Reading a designed antibody against holo-[acyl-carrier-protein] synthase, one mutation at a time

Our target is holo-[acyl-carrier-protein] synthase from a Candidatus Calescamantes bacterium, an enzyme that attaches the phosphopantetheine arm to acyl carrier protein. Everything here, structures and outcomes alike, is computed by a model that scores the interface; nothing is measured.

Target sequence: MMVKGVGIDIIRISRVEKVYSTHGERFLKRVFSDEEIRYILRSEAKFLERVASTFSAKEAVFKTIGMKRPIIFREIEIIRKPFPSVRIYGHTKDEALRKGIHQIFVSISHDGDLCITIAIAVG

The binder is an antibody Fv, a heavy and a light variable domain, numbered sequentially along each chain.

Starting design: VH: QVQLQHSGGGLEQPGGSLRISCAASGFTPDTLGFSWVRQAPGKGLQWVSTILTVLGLTHYADSVRGRFTVSRDTSKNMVYLQMNSLRVEDTALYYCVKRELGSDFWGQGTLVTVSS VL: DIQMTQSPATLSVSPGETVTLSCRASQSIDSILAWYRHKAGQAPMILVSGATRLASGAPARFSGSGYGTEFTLTITSLQSEDFAVYYCLQYSVRPLTFGQGTKVEVK

The two are predicted to dock like this:
């Protein structure tokens, strides 16, 4: 397998807090799948961290594909069982396949207010 | 300004049913959900149940699972606790709690008494 | 279930004093702990969330600290409304569990 793309994203959890305070559940439903929301809501204490890490992972994955914005966030799904893995759908999947991408790996880390994700697309 | 208005409550016999409710005024987009917390006479606080706003996920303490049902009516901004198969140990002051990030708001509570 | 143990059970102090209340969890809850003040005849009031974050509307004389299993709430310069029962709450895992309370009473 060859590396087809690398993406990195960093986000402040406090910025996610502001978005959620303004838009509430509408933001969550627009960006995340039901499965992602269930993961996010498993811990009320880690709610913002999980929103931020999942959102950052979607951004990092998008960057590996090299598509034009806007991101269709619900087409990039981050699954935890228990380690993060990536599923892509729809137009985002079509573009990934067209570019020879067959698998995308992610690693997520956070410290304090910062969340960082690296994504590696391979084919 | 958030206000939580309780209604329902009262006296029931063991095995009976009662529905208590909580009207939430003042919407905030960062509301995570609502919890019921109770305090039996002379005892501390005990979590009873939670209903989350997103997906309507519900959770219950073991002592009430299968007997109590938490629900909400978003059009009326109401939260309900349906209490079936009541037991004497369910006697308590029941608080409705609006859950937010880093904070919460409590109603004044409604008394439920279960006795023969 | 995670048990929360508060100490002391009762604390007799004078107005203006600084006091520290303790809460211990039976297993690590990281920083996922809240503190409440409960005056008789009133609804509980959240003071601290996330072990250290002063809740909106809570007086600045309250501060929390701790991580893992050991937590404290410090009340600087006690006011008349601070003579009440204090509860800690872990919200890391379900079921959510409160400590048994610490009663702060006037000496």
């Amino acid at each position: 397998m060859m590396v087809k793309g690398v993406g990195i994203d960093i986000i402040r959890i406090s910025r996610v807090e502001k978005v959620y305070s303004t838009h509430g559940e509408r933001f969550l439903k627009r960006v995340f799948s039901d499965e992602e929301i269930r993961y996010i809501l498993r811990s009320e204490a880690k709610f913002l961290e999980r929103v931020a890490s999942t959102f950052s992972a979607k951004e990092a994955v998008f960057k590996t594909i090299g598509m034009k914005r806007p991101i269709i966030f619900r087409e990039i799904e981050i699954i935890r069982k228990p380690f993060p893995s990536v599923r892509i759908y729809g137009h985002t999947k079509d573009e990934a396949l067209r570019k020879g991408i067959h698998q995308i790996f992610v690693s997520i880390s956070h410290d304090g207010d910062l969340c960082i994700t690296i994504a590696i697309a391979v084919g | 300004q958030v206000q939580l208005q309780h209604s329902g409550g009262g006296l029931e016999q063991p095995g009976g049913s009662l529905r208590i409710s909580c009207a939430a005024s003042g919407f905030t987009p960062d509301t995570l959900g609502f919890s019921w917390v109770r305090q039996a006479p002379g005892k501390g606080l005990q979590w009873v149940s939670t209903i989350l706003t997103v997906l309507g996920l519900t959770h219950y303490a073991d002592s009430v699972r299968g007997r109590f049902t938490v629900s909400r009516d978003t059009s009326k901004n109401m939260v309900y606790l349906q209490m079936n198969s009541l037991r004497v140990e369910d006697t308590a002051l029941y608080y409705c709690v609006k859950r937010e990030l880093g904070s919460d708001f409590w109603g004044q509570g409604t008394l439920v008494t279960v006795s023969s | 279930d995670i048990q929360m143990t508060q100490s002391p059970a009762t604390l007799s102090v004078s107005p203006g004093e600084t006091v520290t209340l303790s809460c211990r969890a039976s297993q690590s809850i990281d920083s996922i702990l809240a503190w409440y003040r409960h005056k008789a005849g009133q609804a509980p009031m959240i003071l601290v969330s996330g072990a250290t974050r002063l809740a909106s509307g809570a007086p600045a004389r309250f501060s929390g600290s701790g991580y893992g299993t050991e937590f404290t709430l410090t009340i600087t310069s006690l006011q008349s409304e601070d003579f009440a029962v204090y509860y800690c709450l872990q919200y890391s895992v379900r079921p959510l569990t409160f400590g048994q309370g610490t009663k702060v009473e006037v000496k």

The starting design sits on target helices and the loop around Ser43 to Ala45. In the first heavy loop, CDR-H1, Pro29 touches target Thr22, Asp30 lies against Tyr20 and Ser21, the backbone of Thr31 hydrogen-bonds to Tyr20, and Leu32 meets Tyr20 and Phe47. In CDR-H2, Leu52, Val54, Leu55 and Leu57 cover a greasy patch around Leu41, Ile37 and Leu28. In CDR-H3, Arg99 forms a salt bridge with target Glu44, and Leu101 rests on Tyr20, Phe47 and Leu48. The light chain adds Ile32 and Tyr91, both against Ala45. This is our first baseline.

Trial 1 places lysine in place of heavy Asp30 and glycine in place of heavy Leu55. Predicted affinity falls, and the baseline stays. Asp30 had touched target Tyr20 and Ser21, while Leu55 had covered Asp34, Ile37 and Arg38. The model doesn't place the variant reliably, so its new contacts can't be read. Glycine has no side chain to cover that patch, which may contribute, but the pair can't be separated.

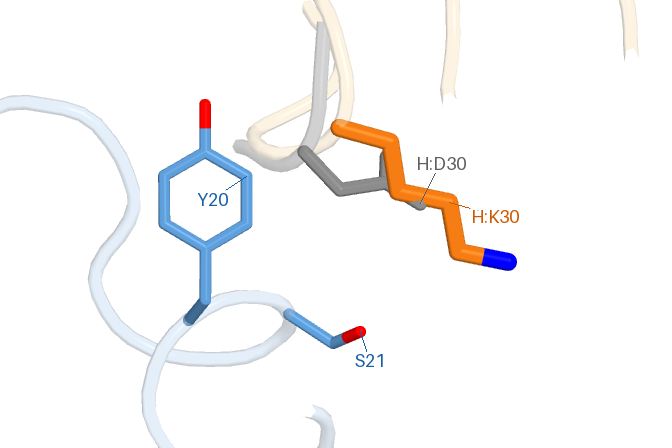
Lysine in place of heavy Asp30, with the old side chain gray, the new one orange, and target Tyr20 and Ser21 blue. Here and below, any dashes link polar atoms that lie close in one sampled model; the text goes by what most predictions agree on, which may be fewer bonds.

Trial 2 puts phenylalanine in place of heavy Arg99 and asparagine in place of light Arg94. The variant is inferior by the score, so we keep the baseline. Heavy Arg99 had paired with target Glu44; light Arg94 had only grazed Leu41 and Arg42. Again the variant's pose is unreliable. Phenylalanine carries no charge to answer Glu44, a plausible reason for the drop, though both mutations were present.

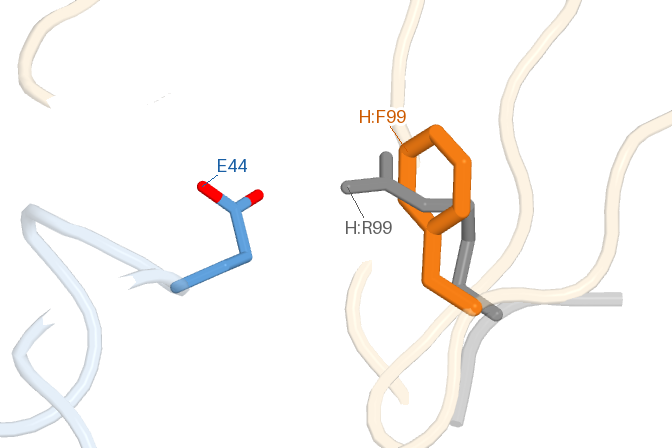
Phenylalanine in place of heavy Arg99, beside target Glu44.

Trial 3 brings isoleucine in place of heavy Val54 and phenylalanine in place of light Ile32. Together they are predicted to boost binding, and the variant becomes the baseline. Ile54 keeps the valine's contacts with target Glu25, Leu28, Ile37 and Leu41 and adds Lys29. Light Phe32 still rests on Ala45. Isoleucine's slightly larger greasy surface probably suits this patch, but the two mutations share the credit.

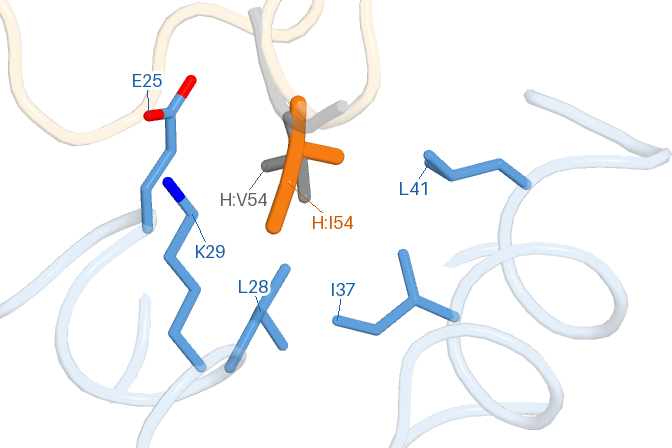
Isoleucine in place of heavy Val54, with target Glu25, Leu28, Lys29, Ile37 and Leu41.

Trial 4 is a single mutation, tyrosine in place of heavy Leu52. Predicted affinity rises by a large margin, and this is the new baseline. The leucine had touched only target Leu41; the tyrosine keeps that contact and also reaches Glu44. Elsewhere, heavy Leu32 lets go of Tyr20 and Ile54 of Leu41, yet the result is still much better. A likely reason is that tyrosine pairs an aromatic face for Leu41 with a polar hydroxyl that tolerates a charged neighbour.

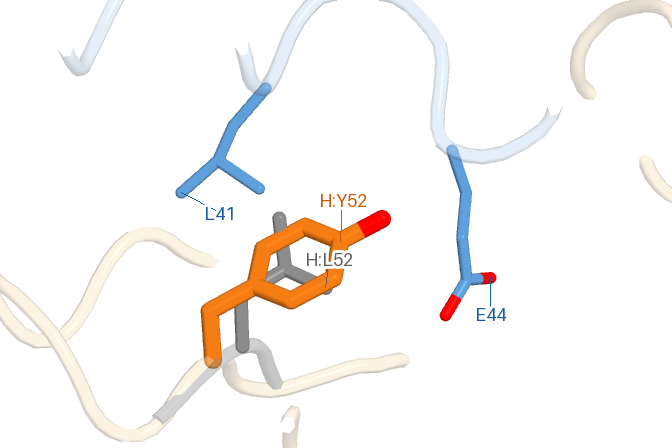
Tyrosine in place of heavy Leu52, with target Leu41 and Glu44.

Trial 5 sets glutamate in place of heavy Asp30 and tyrosine in place of heavy Arg99. The pair is expected to hurt, and the baseline holds. Glu30 only brushes target Tyr20 and Ser21, and Tyr99 finds no lasting partner where Arg99 had its salt bridge with Glu44. Light Arg94 moves in to pair with Glu44, while heavy Leu55 loses Arg38. The inference is that this rescue doesn't fully replace the lost charge pairing.

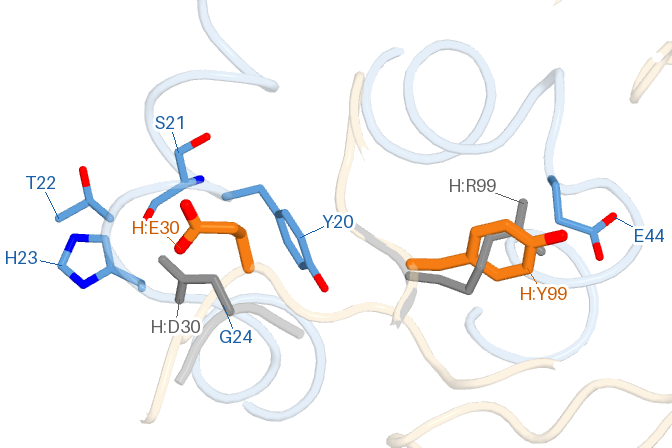
Glutamate in place of heavy Asp30 and tyrosine in place of heavy Arg99, with target Tyr20, Ser21, Thr22, His23, Gly24 and Glu44.

Trial 6 returns leucine in place of heavy Tyr52 and adds lysine in place of light Arg94. Binding is predicted to diminish greatly; we stay with the baseline. Tyr52 had contacted target Leu41 and Glu44, and the side chain of light Arg94 had hydrogen-bonded to the backbone of Arg42. The new pose isn't dependable. Losing tyrosine's polar group is a reasonable suspect, given trial 4, but lysine may share the blame.

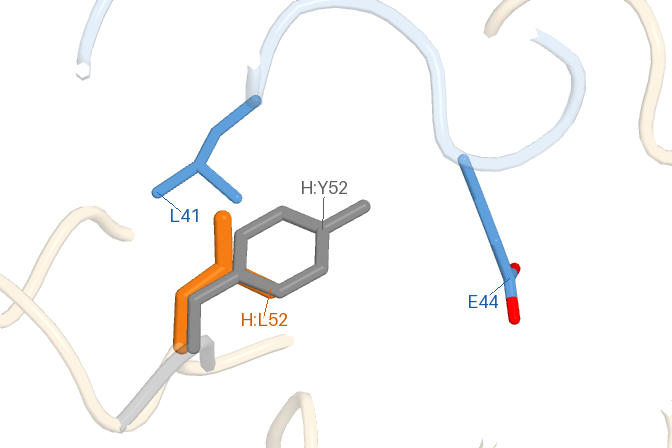
Leucine in place of heavy Tyr52, near target Leu41 and Glu44.

Trial 7 tests light Arg94 by itself, with aspartate in its place. By the score the variant is inferior, and the baseline is unchanged. Arginine's hydrogen bond to the backbone of target Arg42 disappears, and aspartate makes no lasting contact instead. Here the fall belongs to one mutation. A negative charge near target Glu44 would probably be unwelcome too.

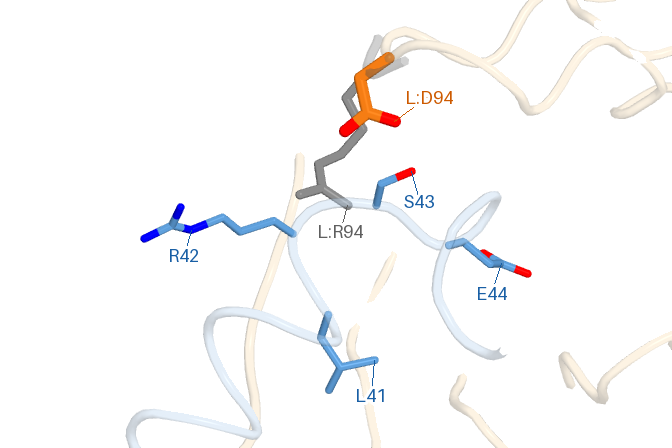
Aspartate in place of light Arg94, with target Leu41, Arg42, Ser43 and Glu44.

Trial 8 combines glutamate in place of heavy Arg99 with tryptophan in place of light Tyr91. Predicted affinity drops steeply, so nothing is carried forward. Arg99 had formed the salt bridge with target Glu44, and Tyr91 had leaned on Ala45. The model gives no trustworthy placement for the variant. Glutamate facing Glu44 would set like charges against each other, which likely hurts; the tryptophan's share is unknown.

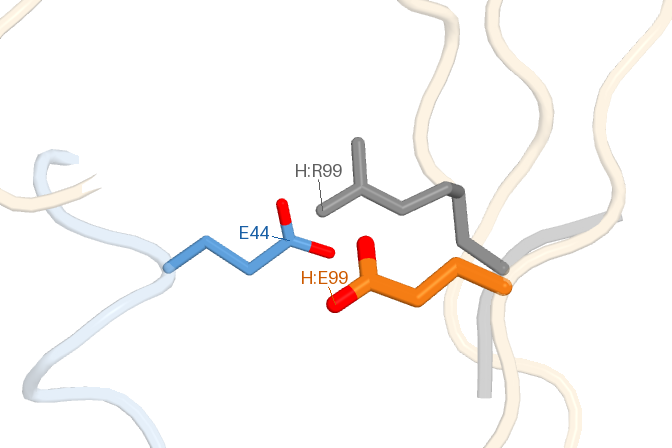
Glutamate in place of heavy Arg99, laid onto the earlier design's pose, beside target Glu44.

Trial 9 introduces proline twice, in place of heavy Leu101 and in place of light Arg94. The change is expected to hurt binding, and the baseline remains. Leu101 had covered target Tyr20, Phe47 and Leu48; Pro101 keeps only Tyr20. Light Pro94 loses the hydrogen bond to the backbone of Arg42, and heavy Tyr52 loses Glu44. Proline's smaller side chain probably leaves greasy surface uncovered, but the effects are combined.

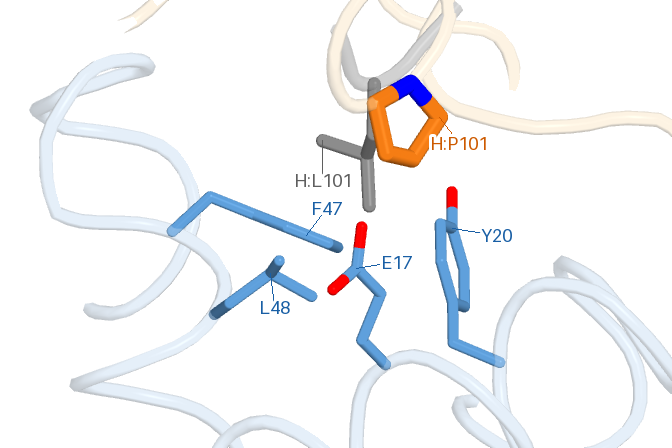
Proline in place of heavy Leu101, with target Glu17, Tyr20, Phe47 and Leu48.

Trial 10 has phenylalanine in place of heavy Leu55 and glycine in place of light Ser92. The score falls far below the baseline, which we retain. Phe55 still touches target Asp34 and Ile37 but loses Arg38. Light Gly92 keeps the same faint contact with Ser43 and Ala45 as the serine, and heavy Leu32 regains Tyr20. These modest shifts don't explain so large a drop; the bulkier ring may simply fit poorly.

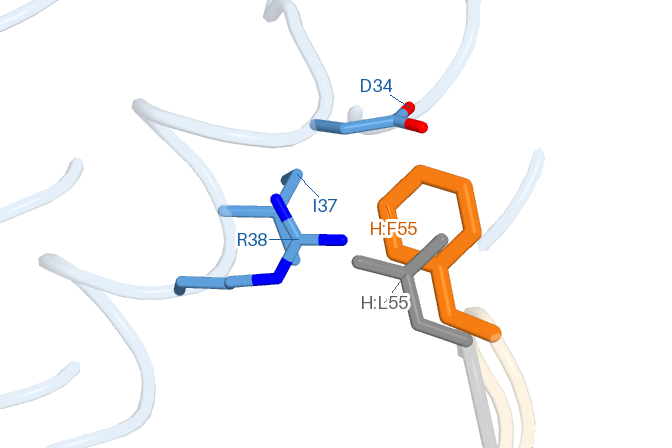
Phenylalanine in place of heavy Leu55, with target Asp34, Ile37 and Arg38.

Trial 11 pairs asparagine in place of heavy Asp30 with isoleucine in place of heavy Leu101. The variant is superior by the score and becomes the baseline. Asn30 touches both target Tyr20 and Ser21, where Asp30 had latterly held only Ser21. Ile101 keeps Tyr20, Phe47 and Leu48, although heavy Tyr52 loses its contact with Glu44. Asparagine is polar without a charge, which may suit these neighbours, but neither mutation can claim the gain alone.

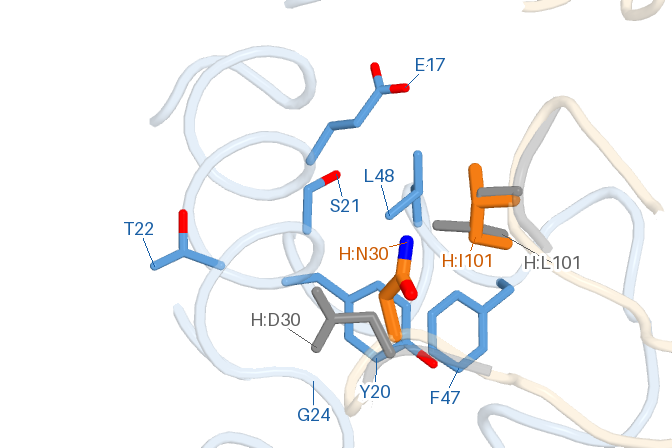
Isoleucine in place of heavy Leu101 and asparagine in place of heavy Asp30, with target Glu17, Tyr20, Ser21, Thr22, Gly24, Phe47 and Leu48.

Trial 12 tries lysine in place of heavy Asn30 and tryptophan in place of light Phe32. Predicted affinity is essentially unchanged, and the baseline is kept. Lys30 holds target Ser21 but drops Tyr20; Trp32 rests on Ala45 as the phenylalanine did. Both aromatics seem able to cover that small alanine, though two opposing effects could also cancel.

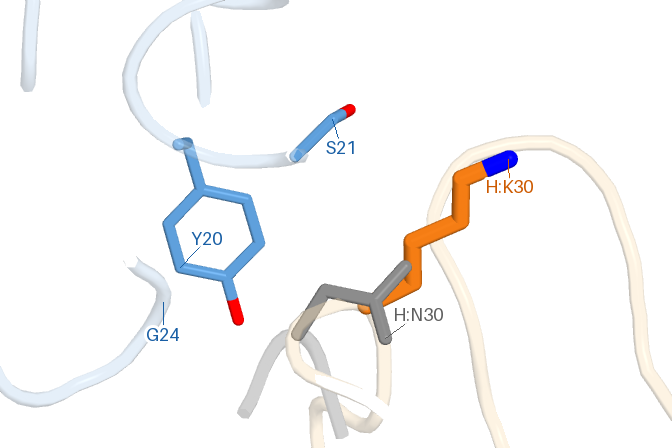
Lysine in place of heavy Asn30, with target Tyr20, Ser21 and Gly24.

Trial 13 swaps in isoleucine in place of heavy Leu55 and valine in place of light Tyr91. Predicted affinity decreases, leaving the baseline as it was. Ile55 gains target Leu41 but gives up Asp34, and Val91 hardly reaches Ala45. Heavy Tyr52 regains Glu44 and the backbone of Ile54 hydrogen-bonds to Glu25, while Leu57 loses Arg38 and Ile101 loses Tyr20. Valine, smaller than tyrosine, probably covers less, but the causes stay mixed.

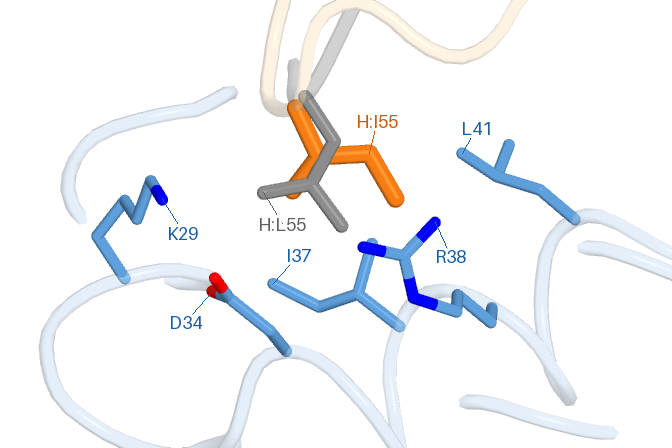
Isoleucine in place of heavy Leu55, with target Lys29, Asp34, Ile37, Arg38 and Leu41.

Trial 14 places glutamate in place of light Ile29 and leucine in place of light Phe32. Binding is predicted to suffer badly, and the baseline stands. Position 29 has no lasting target contact before or after, and Leu32 still touches Ala45. Heavy Tyr52 gains Glu44 while Leu57 loses Arg38. The contacts don't account for the size of this fall; a charge replacing a greasy residue may disturb the loop itself.

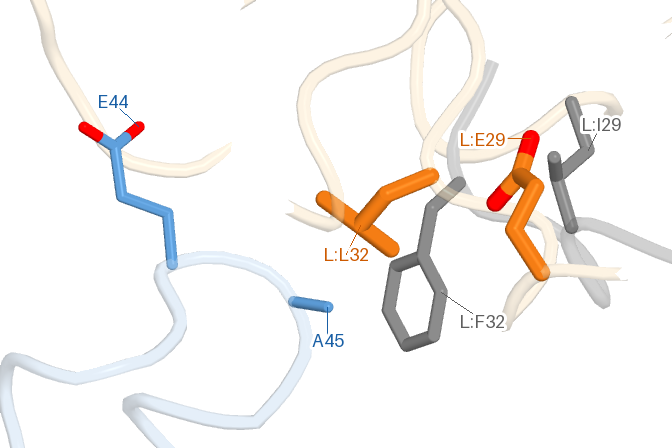
Leucine in place of light Phe32 and glutamate in place of light Ile29, with target Glu44 and Ala45.

Trial 15 puts leucine in place of heavy Tyr52 and valine in place of heavy Ile54. This variant is inferior by the score, so the baseline is not replaced. Leu52 still touches target Leu41 and Glu44, but the tyrosine's hydrogen bond to Glu44 is gone. Val54 keeps Glu25 and Ile37 and loses Leu28 and Lys29. Light Arg94 gains a salt bridge with Glu44, evidently not enough to compensate. Less polar reach and less greasy surface both fit the result.

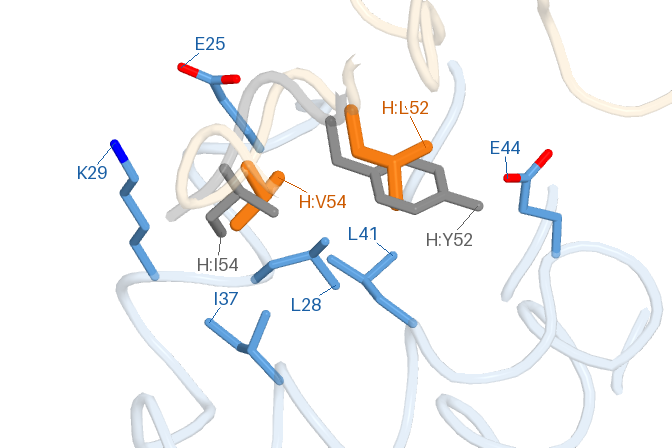
Valine in place of heavy Ile54 and leucine in place of heavy Tyr52, with target Glu25, Leu28, Lys29, Ile37, Leu41 and Glu44.

The overall best is therefore the design from trial 11, predicted to bind far better than the start. It carries heavy Asn30, Tyr52, Ile54 and Ile101, and light Phe32.

Final design: VH: QVQLQHSGGGLEQPGGSLRISCAASGFTPNTLGFSWVRQAPGKGLQWVSTIYTILGLTHYADSVRGRFTVSRDTSKNMVYLQMNSLRVEDTALYYCVKREIGSDFWGQGTLVTVSS VL: DIQMTQSPATLSVSPGETVTLSCRASQSIDSFLAWYRHKAGQAPMILVSGATRLASGAPARFSGSGYGTEFTLTITSLQSEDFAVYYCLQYSVRPLTFGQGTKVEVK

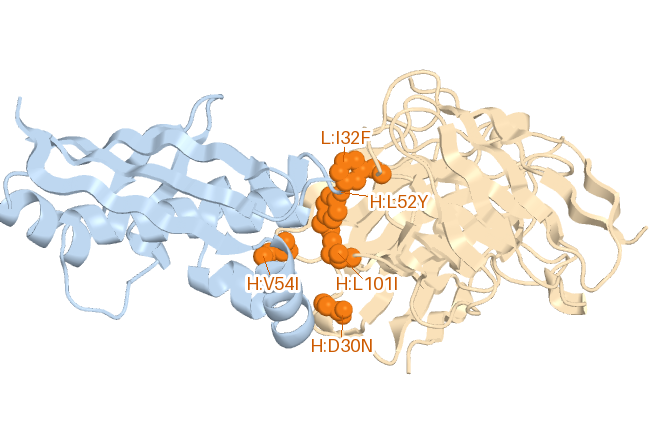
The whole final complex, with the target pale blue, the binder pale orange, and the side chains that differ from the start shown as orange spheres.

So what does this target want from a binder? The predictions favor a greasy heavy-chain center with well-placed polar groups around it. Heavy 52 has the clearest lesson: tyrosine, serving both Leu41 and Glu44, wins alone, and both variants that return to leucine lose. Heavy 54 appears to prefer isoleucine over valine, and heavy 55 leucine over glycine, phenylalanine or isoleucine, though those mutations always had company. Heavy 101 wants a branched greasy side chain; isoleucine sits in the best design, and proline in a losing pair.

Around Glu44, keep the positive charge at heavy Arg99: every replacement tried there falls in a losing pair. Keep light Arg94 too, since aspartate alone hurts. Heavy 30 is more forgiving; asparagine is in the best design, and lysine with light Trp32 does about as well. Against Ala45, the predictions favor an aromatic at light 32 and tyrosine at light 91, with less certainty. Avoid negative charge facing Glu44, shrinking the greasy contacts, and, more tentatively, a charge at light 29.